Reading a nanobody's interface with ribonuclease VapC

A lone tryptophan, set in a helix near the N terminus, is the most distinctive residue of this site on the bacterial ribonuclease VapC. The surface around it is mostly helical and mixes hydrophobic side chains with charged ones.

The target sequence is MRAVFADTSYWLALLISKDSLHRKARALSESLRNARVITSEMVLAELLNDCSHRGAALRRTAVLMIGDLRRKMEVLIVPQTSVQFREALSLYEQRDDKRWSLTDCASFQIMRRDRMTQALTHDRHFEQAGFQALLRG

The starting nanobody is EVQLVESGGGVVQPGGSLRLSCAASGFTFSSYAMYWYRQAAGIERELIATIDSRGSTFYVDSVKGRFTISRDNSENTMYLQMNSLRAEDTGLYYCARFDLRYRLGFYWGQGTLVTVSS

Here is the predicted structure of the unmutated complex.
């Protein structure tokens, strides 16, 4: 079964109907209904942090979505560990020539470890790291 | 196949009450958070209330104290009790569920129309 990594911009696009990428994210979700979706607790932390100041309705909706995702066998949420944090920090330090966030670095390490090439993201940093950013094209 | 079917809409006077139902099938209803949205003419759908799998509820300020969301997991049905209805409550009411596999994030019912008028 094919696996794709879901980044913060994908989750935001799905949750916010006014988001410019909302329709594209919905179309991608339909086209990938047979794929396994992989995301991480660091991505979800970033999502919840972004939702913290966008109103109580979106804040609540994000929490409920995460609860539903934890119950779905088709979605894997990679737990945050000290090993993952240290590996992401090492990449972050090593690539001081890039503007990659710590979350980006953690995502890239997960994708490389699990040999994923495709990400549900609009973030060009994924392309810079050698992955296909499905929300960009 | 996931299905959500709303019912119970109608025409009521200001100050009146209605109870909406959402009959669910095609998924494990008890495991999912459920949502009520409404849509007035020419406006995007807006969230009005949620209920999670454990029965915890949330309401937006405009309906808080007037509307009550509930669920009956044995009947795969969610309810919205609407009291003290106002003209601004007029709209098409949708139940919804989040899902990645079969619909584009949210599954929506067909909606049930609530009209509050003299």
């Amino acid at each position: 079964m094919r696996a794709v990594f879901a980044d913060t911009s994908y989750w935001l696009a799905l949750l916010i109907s006014k988001d410019s990428l909302h329709r594209k994210a919905r179309a991608l979700s339909e086209s990938l209904r047979n794929a396994r979706v992989i995301t991480s607790e660091m991505v979800l932390a970033e999502l919840l942090n972004d939702c913290s100041h966008r109103g109580a309705a979106l804040r609540r909706t994000a929490v409920l979505m995460i609860g539903d995702l934890r119950r779905k066998m088709e979605v894997l949420i990679v737990p945050q560990t000290s090993v993952q944090f240290r590996e992401a920090l090492s990449l972050y330090e090593q690539r001081d020539d890039k503007r990659w966030s710590l979350t980006d670095c953690a995502s890239f390490q997960i994708m490389r470890r699990d040999r994923m090439t495709q990400a549900l993201t609009h973030d060009r940093h994924f392309e810079q790291a050698g992955f296909q950013a499905l929300l960009r094209g | 196949e996931v299905q959500l079917v709303e019912s119970g809409g109608g025409v009521v006077q200001p100050g009146g009450s209605l109870r909406l139902s959402c009959a669910a099938s095609g998924f494990t209803f008890s495991s999912y958070a459920m949502y009520w949205y409404r849509q007035a003419a020419g406006i995007e759908r807006e969230l009005i209330a949620t209920i999670d799998s454990r029965g915890s509820t949330f309401y937006v300020d405009s309906v808080k104290g007037r509307f009550t969301i509930s669920r009956d997991n044995s009947e795969n049905t969610m309810y919205l009790q609407m009291n003290s209805l106002r003209a601004e409550d007029t709209g098409l009411y949708y139940c919804a569920r989040f899902d990645l596999r079969y619909r584009l994030g949210f599954y929506w019912g067909q909606g049930t129309l609530v009209t509050v008028s003299s």

Every structure and every statement about binding here comes from a prediction, and nothing is measured. Residues are numbered sequentially along each chain, without an antibody scheme. Each step makes one substitution in the template, meaning the best design so far.

Step 1 is Arg101Met in CDR3, and the predicted verdict is strongly detrimental. The arginine lies against the target's Glu74, whereas the methionine variant cannot be placed on the target with confidence. Losing the charge may matter, but so may the change of shape.

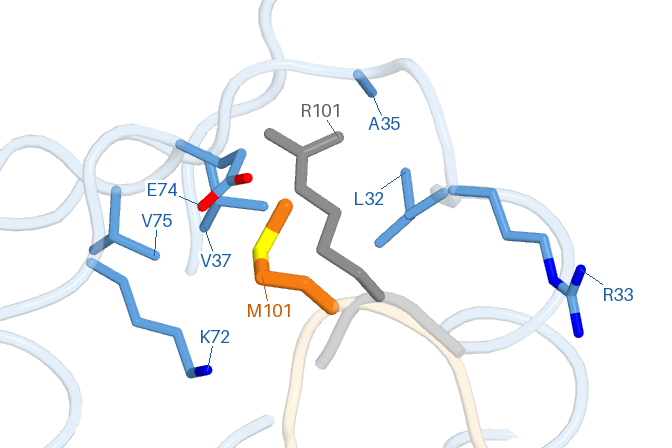
Arg101Met is shown with the old side chain in gray, the new one in orange and target residues, including Arg33 and Glu74, in blue. In every panel, a dashed line is a polar contact in that particular model; a bond that most other predictions lack is treated as absent in the text.

In step 2, the Leu104Thr variant gains predicted affinity and becomes the template. This CDR3 leucine only grazes the target's Leu14, Arg26 and Ser29. Threonine settles against Ser29 and Glu30, with a backbone hydrogen bond to Arg26, so a smaller, polar residue seems to let the loop approach this polar stretch of helix.

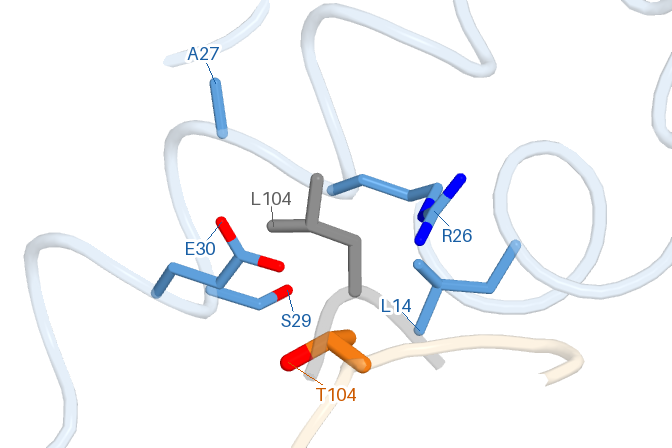
Leu104Thr is shown with target Arg26, Ser29 and Glu30.

Step 3 tries Leu100Gly, and modelled binding drops sharply. From CDR3, the leucine reaches a hydrophobic cluster of target residues: Tyr10, Trp11, Val37 and Leu69. Glycine leaves no reliable binding mode, probably because it vacates that cluster and loosens the loop.

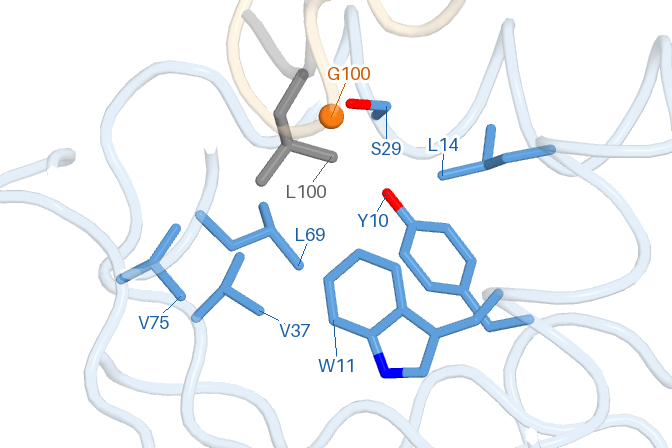
Leu100Gly is shown with target Tyr10, Trp11, Val37 and Leu69.

With Tyr35Leu in place at step 4, predicted binding falls steeply. The CDR1 tyrosine rests on the target's Thr61 and Leu64, and no convincing complex forms with leucine. The shorter, branched side chain may be unable to cover the helix as the ring does.

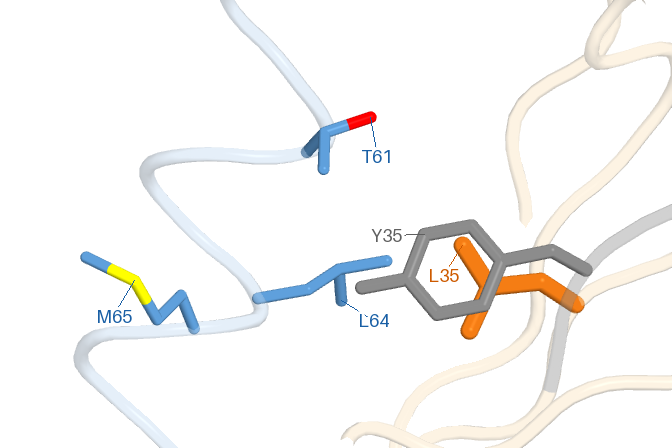
Tyr35Leu is shown with target Thr61, Leu64 and Met65.

For Ala33Asn, step 5, binding is expected to deteriorate. This CDR1 alanine touches the target's Leu64. Asparagine keeps that contact and hydrogen bonds to Asp68 and the Leu64 backbone, but binder Tyr35 loses target Thr61, and binder Leu100 loses target Tyr10. Making room for it apparently costs more than its bonds return.

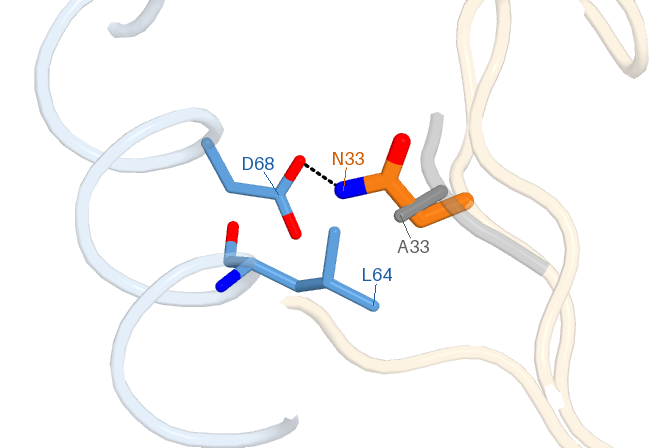
Ala33Asn is shown with target Leu64 and Asp68.

What happens with Arg103Ile in step 6 is that computed binding goes far down. The CDR3 arginine only brushes the target's Glu30, yet the isoleucine variant has no dependable placement. The contacts do not explain so large a loss.

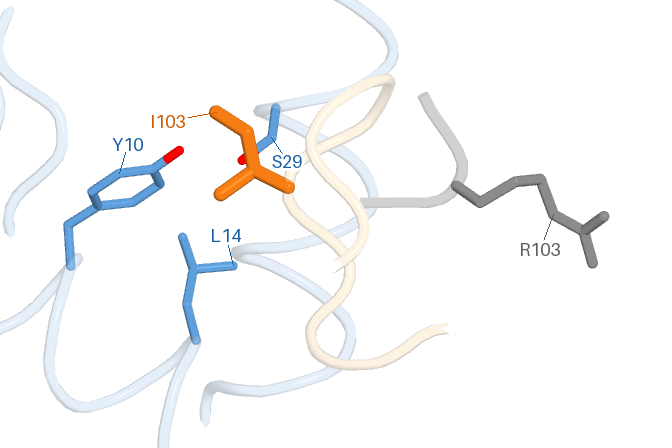
Arg103Ile is laid onto the earlier design's pose, with target Tyr10, Leu14 and Ser29.

Step 7, Phe58Lys, is predicted to be severely detrimental. The CDR2 ring covers the target's Ala56, Ala57 and Arg60, and with lysine the docking becomes uncertain. A likely reason is that lysine offers no flat face and brings a positive charge close to Arg60.

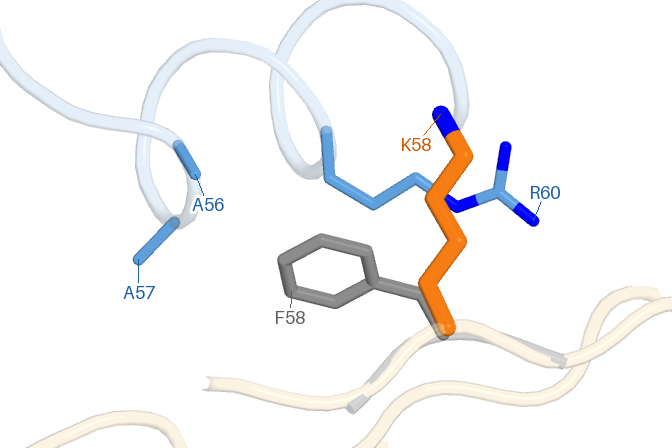
Phe58Lys is laid onto the earlier design's pose, with target Ala56, Ala57 and Arg60.

The Asp99Ile variant of step 8 loses predicted affinity. The CDR3 aspartate forms a salt bridge with the target's Lys72, while isoleucine finds no lasting partner. Other contacts rearrange: binder Tyr32 now meets Lys72, for example, but binder Thr104 loses its bond to target Arg26. The new packing appears not to make up for the lost polar interactions.

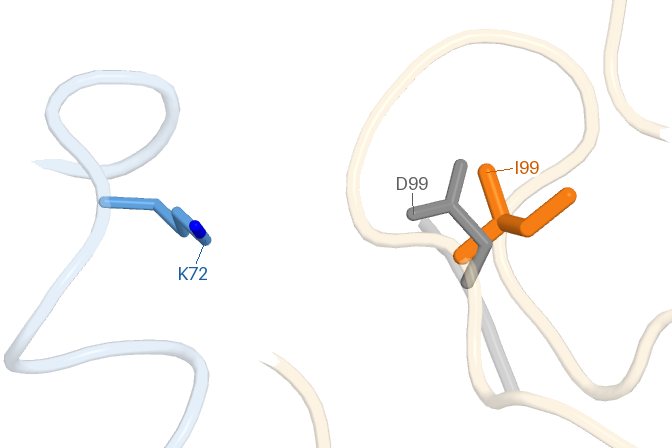
Asp99Ile is shown with target Lys72.

Step 9 tries Phe58Trp, and modelled binding rises, so this is the new template. Tryptophan covers the same target residues as phenylalanine, Ala56, Ala57 and Arg60, although binder Leu100 slips off target Tyr10. The larger ring plausibly covers the two alanines and the arginine more fully.

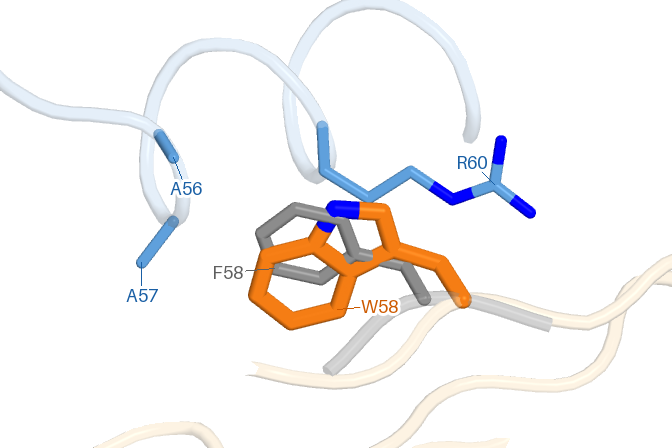
Phe58Trp is shown with target Ala56, Ala57 and Arg60.

With Thr50Gln at step 10, predicted binding falls a long way. The CDR2 threonine hydrogen bonds to the target's Arg60 and leans on Leu64. Glutamine can also form hydrogen bonds, yet it yields no trustworthy complex, which suggests that it is too long for the space.

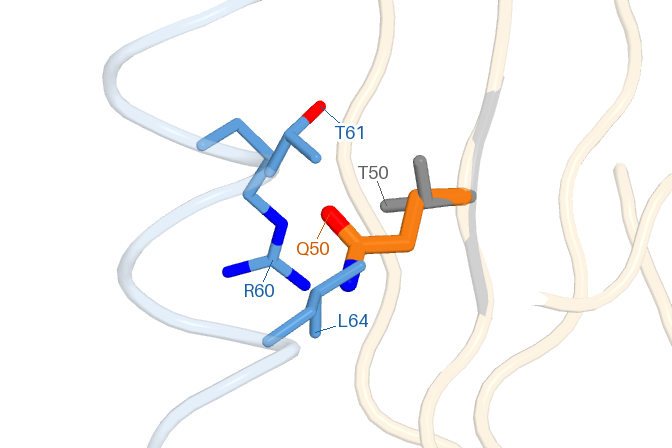
Thr50Gln is laid onto the earlier design's pose, with target Arg60, Thr61 and Leu64.

For Ala33Lys, step 11, binding is expected to deteriorate badly. Alanine sits against the target's Leu64, with its backbone hydrogen bonded to Asp68. Lysine might look like a partner for that aspartate, but the variant cannot be docked reliably. As with asparagine, size is the likely problem.

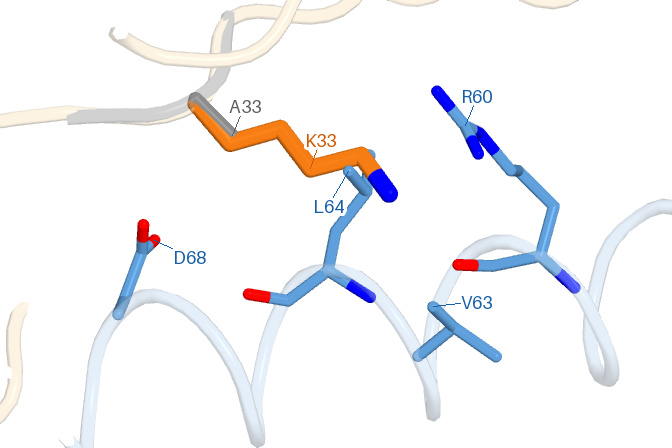
Ala33Lys is laid onto the earlier design's pose, with target Arg60, Val63, Leu64 and Asp68.

Step 12 brings Arg101Phe, and computed binding goes up, making this the template. By now the arginine has a salt bridge to the target's Glu74 and hydrogen bonds to the backbone of Leu32, Arg33 and Ala35. Phenylalanine instead nestles among Leu32, Arg33, Val37, Lys72 and Glu74, with a backbone hydrogen bond to Arg33. The charge is therefore dispensable, and methionine perhaps fails for want of a broad, rigid face.

Elsewhere, binder Leu100 gains a backbone bond to target Arg26, and binder Arg103 settles on target Glu30. The predicted gain comes even though the binder's Tyr32, Tyr35 and Phe98 lose contacts and its Arg97 moves near the like charge of target Lys72.

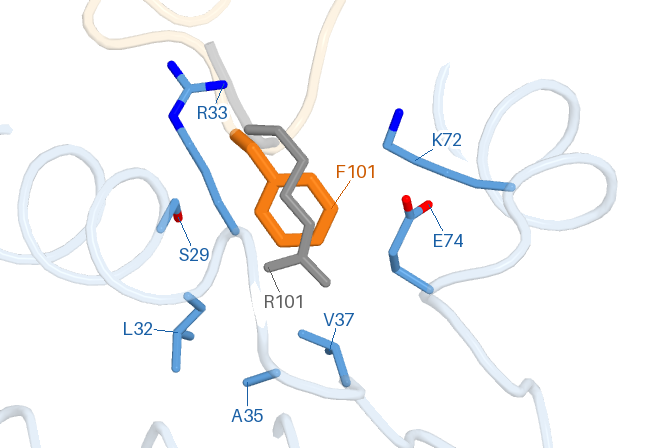
Arg101Phe is shown with target Leu32, Arg33, Val37, Lys72 and Glu74.

Step 13 is Phe101Val, and the predicted verdict is heavily detrimental. In place of the ring's broad contacts and the backbone bond to the target's Arg33, valine reaches only Lys72 and Val75. Binder Leu100 also loses its bond to target Arg26. Hydrophobicity alone seems insufficient here without the size and shape to fill the space.

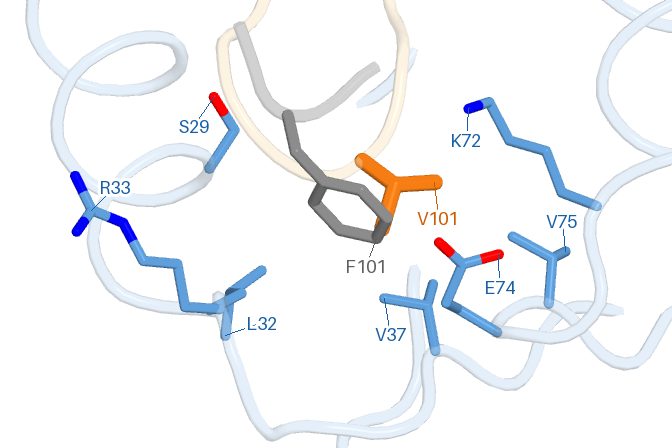
Phe101Val is shown with target Leu32, Arg33, Lys72 and Val75.

In step 14, the Ala33Gly variant keeps about the same predicted affinity, and the template retains alanine. Glycine gives up the contact with target Leu64 but preserves the backbone bond to Asp68, while binder Tyr35 regains target Thr61. Taken with asparagine and lysine, this suggests that being small matters more than having the methyl group.

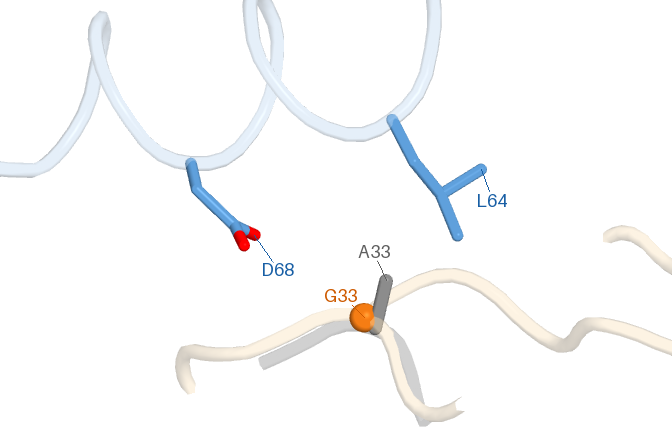
Ala33Gly is shown with target Leu64 and Asp68.

Step 15 tries Leu100Phe, and modelled binding drops sharply. Leucine contacts the target's Tyr10, Trp11 and Leu69, with a backbone bond to Arg26. Phenylalanine lands instead on Leu15, Thr61 and Met65, and the nanobody shifts. Some new contacts appear, but binder Ala33 loses its bond to target Asp68, and binder Phe98 leaves target Met65. The ring presumably does not fit where leucine sits.

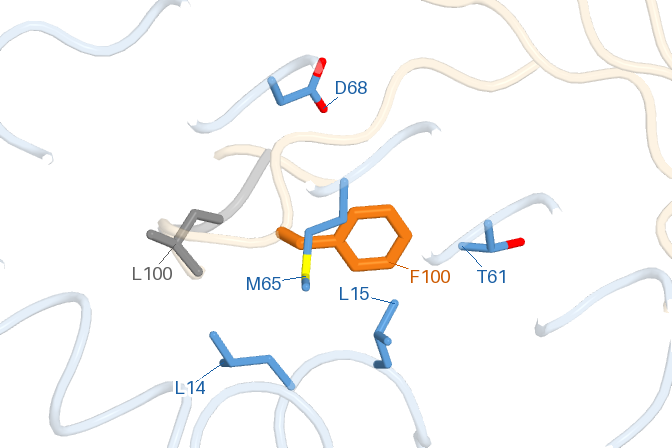
Leu100Phe is shown with the old binder laid onto the new pose, beside target Leu15, Thr61 and Met65.

The best design is the template from step 12, Phe58Trp/Arg101Phe/Leu104Thr. It is predicted to bind far better than the starting nanobody, with a confidently modelled interface.

Its sequence is EVQLVESGGGVVQPGGSLRLSCAASGFTFSSYAMYWYRQAAGIERELIATIDSRGSTWYVDSVKGRFTISRDNSENTMYLQMNSLRAEDTGLYYCARFDLFYRTGFYWGQGTLVTVSS

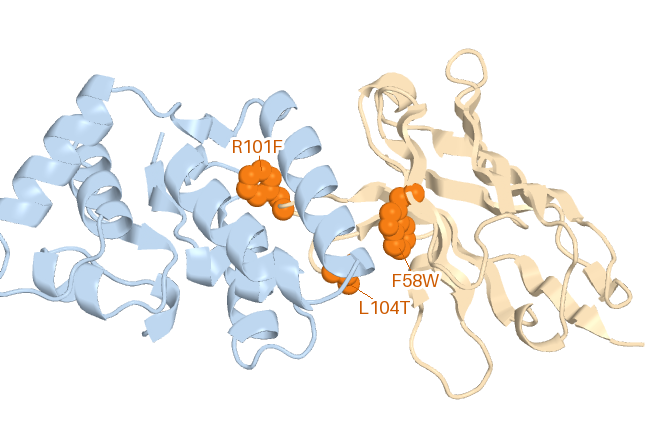
The final complex is shown with the target in pale blue, the binder in pale orange and the side chains that differ from the start as orange spheres.

Against this target, the predictions favor a CDR3 with closely fitted hydrophobic residues: leucine at 100 for the target's Tyr10, Trp11 and Leu69, and phenylalanine at 101 for the space between its Leu32, Val37 and Lys72. Around them, they favor aspartate at 99 to pair with Lys72, arginine at 103 for less clear reasons, and threonine over leucine at 104, although its early contacts are not evident in the final interface. Along the target surface from Ala56 to Asp68, they favor a broad aromatic at binder position 58, tyrosine at 35, a compact threonine at 50, and alanine or glycine at 33.

They disfavor longer side chains at 33 and 50, lysine at 58, either glycine or a bulky ring at 100, and the aliphatic replacements tried at 35, 99, 101 and 103. In these models, extra hydrogen bonds or hydrophobicity seem to help only when the side chain also fits.